# Tuning a minibinder against cilia- and flagella-associated protein 251

The target is a sequence from rodent cilia- and flagella-associated protein 251.

Target sequence: MTWSFGWNSSLPVYYLRDQNHRVLLYVCAHTAVIYDVFRNTQYHLQGHPNVISCLCVSADRRWIATADKGPACLIIIWDSFTGIPVHTIFDSCPEGNGIRAIAITHDAKYLATISDAEIQKVCIWKWTLAVETPACTLELPKEYGFQ

Starting binder: SELVLSDAQERRARRLMFGGADDDMSPEERLRFFKENGRELARIAGVPVSEAAVDAEVDRLARKNAKYLKYPIPMIIYAAYYLDRFLAFLREYA

This is the structural model for those sequences.
């Protein structure tokens, strides 16, 4: 059972508005879903060529970042209000099989990614500047790596 | 150099790139779409870049990401990518 390692095998569910409004964000395979519970409507964030492996939401709940695991992996940043992609990073892990983890800084200016490889790399992306390469790349020692 | 679009210019640029994005476009139609829209973005922004320079940048980006053509990636994902890259490209001429 892969999720028995499973603090890695399930992805978080987010509230995109305040906690009293039931607009949820969750992942179904290749698709992220914005579900308005009160209106019973779904909006599908479709774009990933591989299964979504990780996601995060900015502190103000404006920006959704999704990443996938597999060849030709992508990072996509979405506007949570419109569901429209605002930035795409192609070739986001050229040396590995995608992205294991992603986080966005509190000020929403940077993304941090951890590659899904035996020797993991931490990349810092200044995503608002339409970058094609990370601003910083660090190699994680194996003893600190994510499974 | 600094290129700052007004809110109206930015909305017009987004309507241009996203409004015409059609998942049924062939690879040749996609290139034409992005070349034509890149030229119009330069006009919207008031940037004196040649049409040849715009077309060359589209060709460069298409070659860079050619491996993604075999995946069913929606045109709106490419539109977001090209809009970002065009604005960065145009800053070089502002």

All structures and effects on binding described here are a prediction model's estimates, not measurements.

## 1. Y78V

Y78V, in the binder's fourth helix, sends computed binding sharply down. The tyrosine rests against target F90, and with valine the model cannot place the binder reliably. A short, branched side chain probably cannot fill the space the ring occupies.

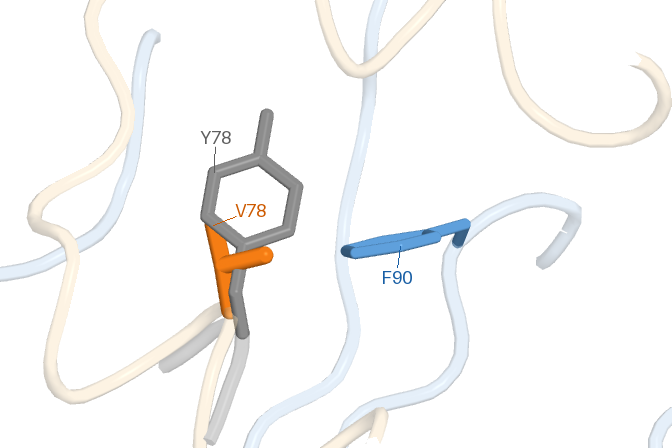
Y78V beside target F90, with the old side chain in gray, the new one in orange and the target in blue. Only one of the repeated predictions is pictured each time, with dashes for its possible hydrogen bonds; the text goes by what most predictions agree on, which may be fewer bonds.

## 2. K64Y+A80V

K64Y+A80V comes out behind the starting design in the prediction. K64, in binder helix 3, forms a salt bridge with target E132, while A80, in helix 4, sits against target P85 and V86. The variant has no dependable docked structure. Losing the charge or crowding the alanine's site could each be responsible.

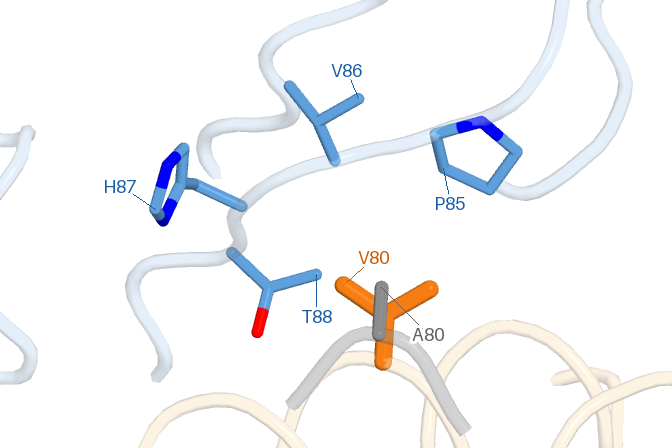
A80V with target P85, V86, H87 and T88.

## 3. N65T

N65T, in helix 3, is expected to enhance affinity and becomes the best design so far. Both asparagine and threonine touch target F90, and threonine's methyl group may suit that ring better. The contacts do not settle the matter: the only new one brings binder E57 near the like-charged target E132.

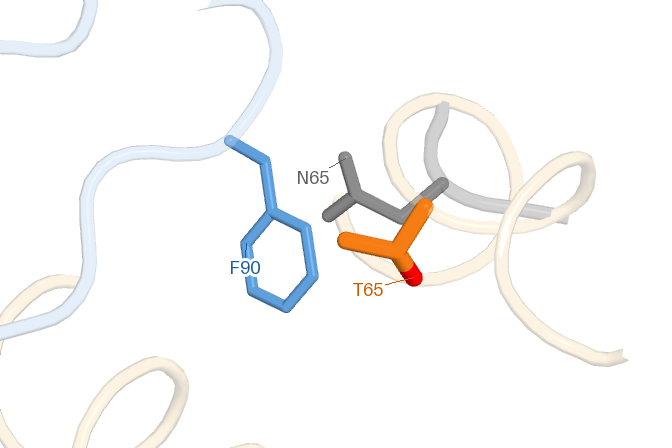
N65T next to target F90.

## 4. R60L+P74N

Added on top of N65T, R60L+P74N is predicted to destabilize the complex severely. R60, in helix 3, pairs with target E132, and P74, in the loop before helix 4, lies against target G47. No clear binding mode emerges for the variant. It gives up both a positive charge and a proline that may hold the loop in shape.

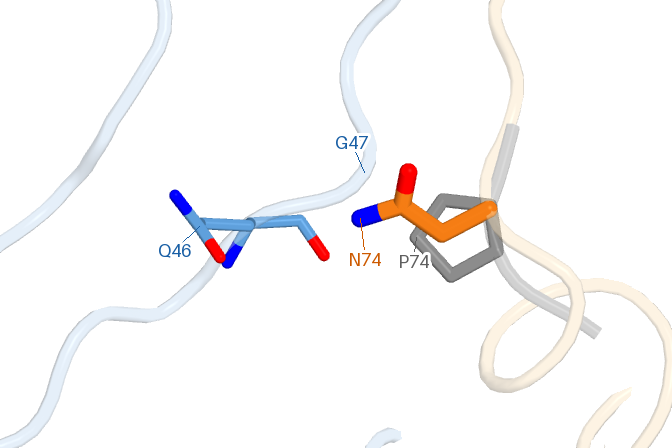
P74N near target Q46 and G47.

## 5. R60M

With R60M alone, computed binding goes down. Methionine cannot replace arginine's salt bridge to target E132 and finds no lasting contact of its own. Binder K64 also loses its bridge to E132, and binder I77 its backbone hydrogen bond to target T88. Binder Y81 picks up a hydrogen bond to E132, apparently too little to compensate.

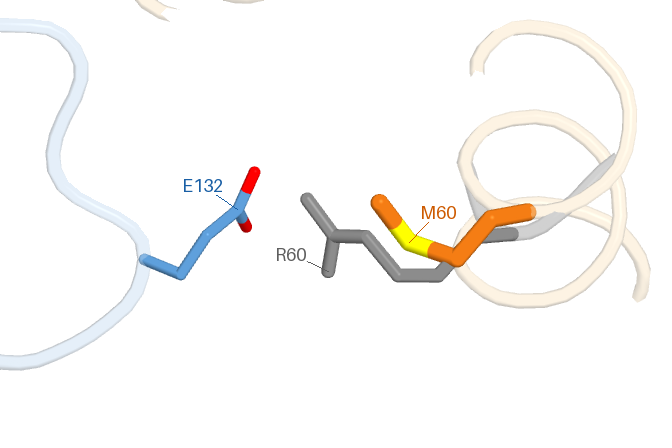
R60M and target E132.

## 6. I76Q+I77P

I76Q+I77P, at the start of helix 4, comes out ahead in the prediction and joins N65T in the best design so far. Glutamine keeps the old contact with target P85. Proline gives up isoleucine's packing against target G47, W78 and T88, but still touches P85 and the target's own I76, and keeps the backbone hydrogen bond to T88.

Nearby, binder I73 now reaches target G47 and binder A80 meets target V86 and H87, although binder Y81 and R85 lose some packing. Proline often fits well in a helix's first turn and may help seat this one, but neither mutation can be credited separately.

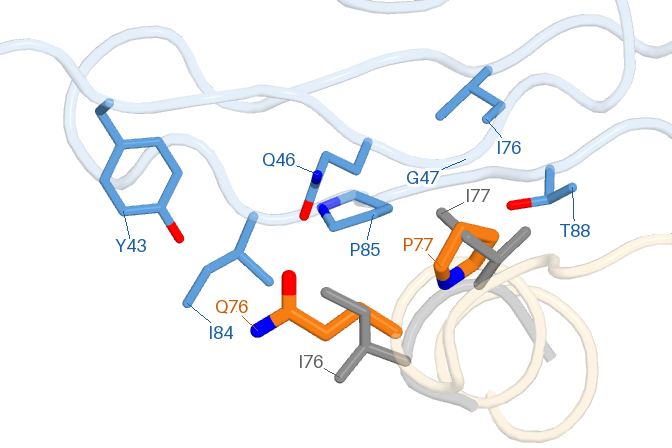
I76Q+I77P with target residues including G47, I76, P85 and T88.

## 7. Y78L

Y78L is computed to be strongly unfavorable. Leucine still touches target F90, but helix 3 rearranges its contacts. Binder K67 loses its salt bridge to target D91, and binder Y68 lets go of target C73 and L74 while gaining contacts with D91. Since valine also fares badly here, the position seems to need tyrosine's size or shape, beyond simple hydrophobicity.

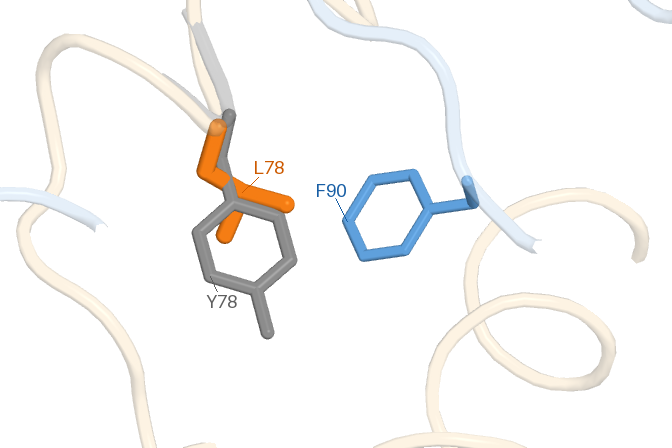
Y78L beside target F90.

## 8. Y68I+R85S

Computed binding drops steeply with Y68I+R85S. In helix 3, Y68 nestles among target A72, L74 and F90 and hydrogen bonds to the backbone of C73 and D91. Isoleucine touches A72, F90 and D91 but makes neither bond. In helix 4, serine replaces R85's salt bridge to target E132 with a hydrogen bond and loses the bond to target A130's backbone. Binder K67 and Y71 shed contacts too, so the cost could have several sources.

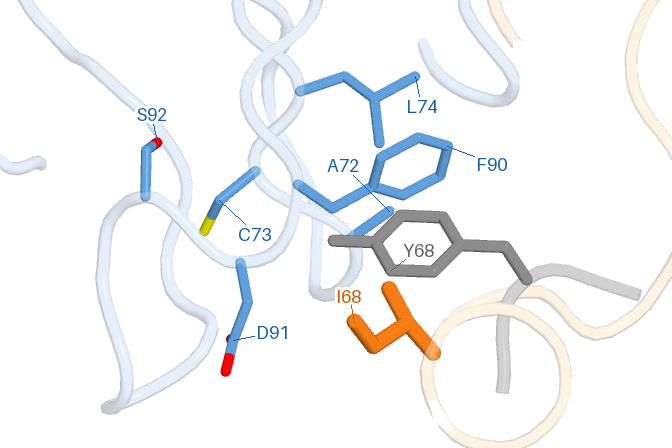
Y68I among target A72, C73, L74, F90, D91 and S92.

## 9. A80S

A80S leaves computed binding about level, and alanine stays. Serine fits against the same target residues, P85, V86 and H87, and adds a hydrogen bond to T88. That bond may only repay the cost of taking a hydroxyl group out of water.

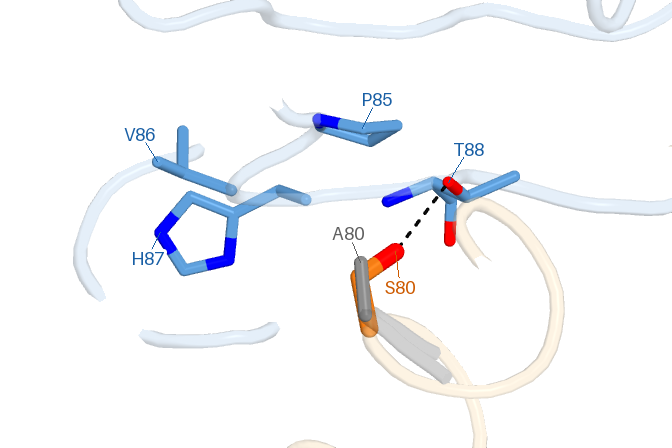
A80S with target P85, V86, H87 and T88.

## 10. R14S

R14S, in helix 1, is expected to have little effect on affinity and is not kept. Arginine only grazes target I84 and P85, and serine makes no consistent contact, so there seems to be little at stake at this edge of the interface.

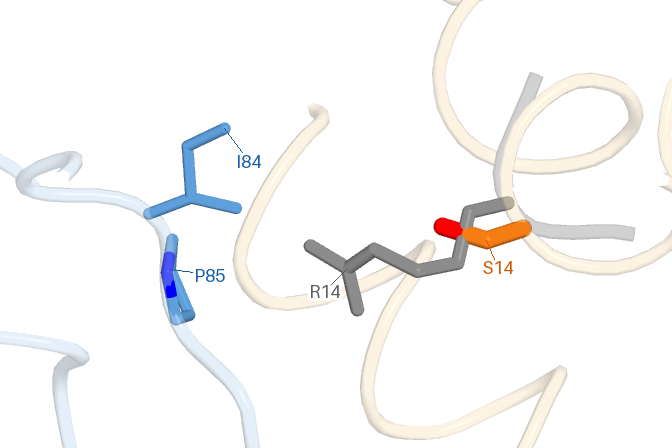
R14S near target I84 and P85.

## 11. K64M+P77Y

K64M+P77Y falls far behind in the prediction. The model finds no convincing way to dock it. Methionine removes the charge that pairs with target E132, and tyrosine puts a large ring where proline fits against target I76 and P85. Either change might disrupt the interface.

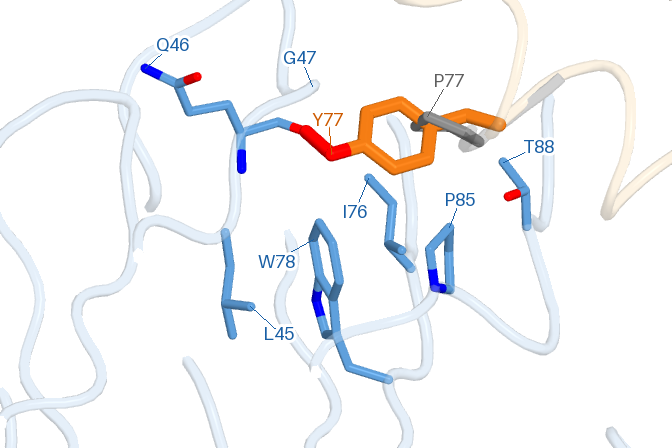
P77Y with target residues including I76, W78, P85 and T88.

## 12. Y71H

Y71H, in the loop after helix 3, is computed to be roughly neutral, so tyrosine remains. Both rings lie against target P49 and A72, which suggests that a smaller, more polar ring covers this patch adequately.

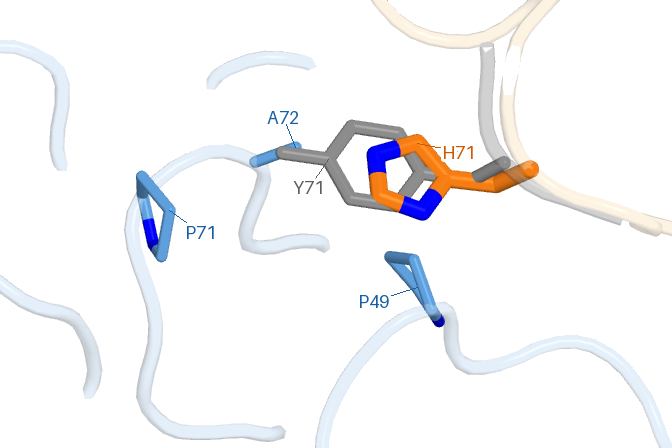
Y71H beside target P49, P71 and A72.

## 13. Q76V+Y81K

Q76V+Y81K, both in helix 4, is expected to reduce affinity greatly. Valine retains the contact with target P85. Lysine still reaches target F90 but lacks Y81's hydrogen bond to target E132. Binder K64 also loses its salt bridge, and binder T65 its contact with F90. The missing aromatic ring is a plausible cause, though the paired change leaves that unproven.

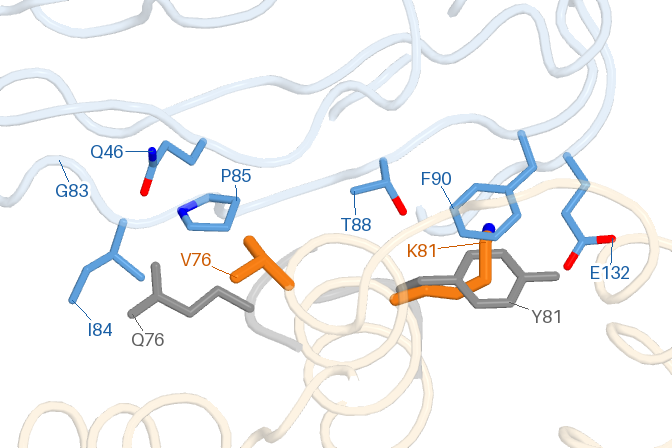
Q76V+Y81K with target residues including P85, T88, F90 and E132.

## 14. R85L

R85L comes out about even in the prediction and is not carried forward. Leucine lies against target A130 and E132 without arginine's hydrogen bond or salt bridge, and binder Y81 loses its bond to E132. Nonpolar packing may make up the difference, especially with binder R60 and K64 still there to offer positive charge.

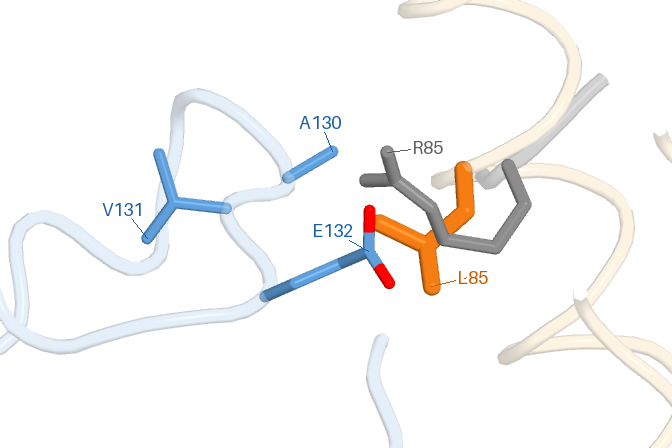
R85L next to target A130, V131 and E132.

## 15. D84S+F86L

D84S+F86L, in helix 4, is predicted to stabilize the complex and is kept. D84 hydrogen bonds to target H87 and presses against H87 and A130, whereas serine only brushes that area. Neither residue at binder position 86 holds a contact with the target. Binder Y81 and R85 regain their packing against target T88 and A130 respectively, while binder I73 leaves target G47. A smaller, uncharged residue at 84 may let the helix settle, or leucine may improve the binder's own packing.

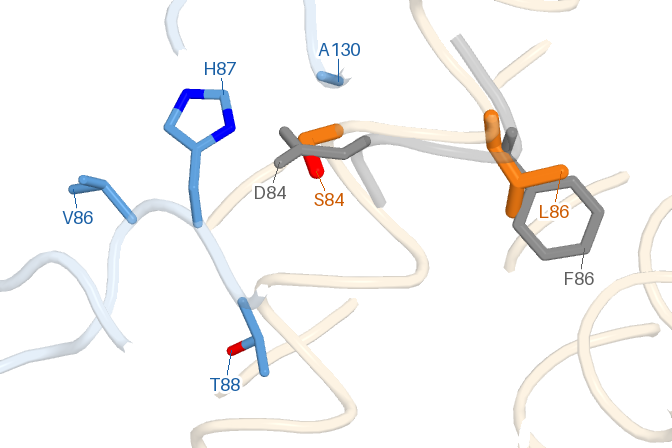
D84S+F86L with target V86, H87, T88 and A130.

## The resulting design

The best design overall carries N65T+I76Q+I77P+D84S+F86L. It comes out far ahead of the start in the prediction, with a confidently modelled interface.

Final binder: SELVLSDAQERRARRLMFGGADDDMSPEERLRFFKENGRELARIAGVPVSEAAVDAEVDRLARKTAKYLKYPIPMQPYAAYYLSRLLAFLREYA

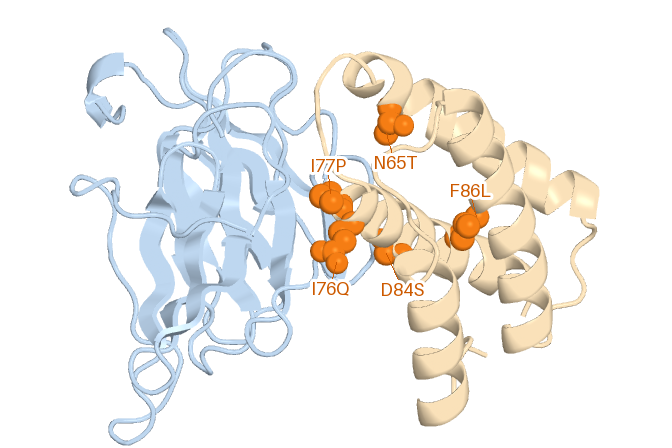
The final complex, with the target in pale blue, the binder in pale orange and the side chains that differ from the start as orange spheres.

## What this target wants from a binder

The predictions favor surrounding target F90 with binder Y68, Y78 and Y81, plus threonine at 65. The case is clearest for Y78, where both valine and leucine are very costly. Y68, which also bonds to the target's backbone, and Y81 look worth preserving, though they are replaced only in double mutations.

They also favor positive charge facing the target's acidic loop residues: binder R60 and K64 toward E132, and binder K67 toward D91. Of these, only R60 is tested alone. Not every salt bridge appears necessary, since leucine does about as well as arginine at binder position 85.

Along target P85 to T88, the predictions favor compact binder residues: proline at 77 (introduced with Q76), alanine or serine at 80, and serine at 84 (introduced with L86). Tyrosine at 77 and valine at 80 call for caution, although both come with the loss of K64. Binder positions 14 and 71 look more forgiving, accepting serine and histidine respectively with little change in computed binding.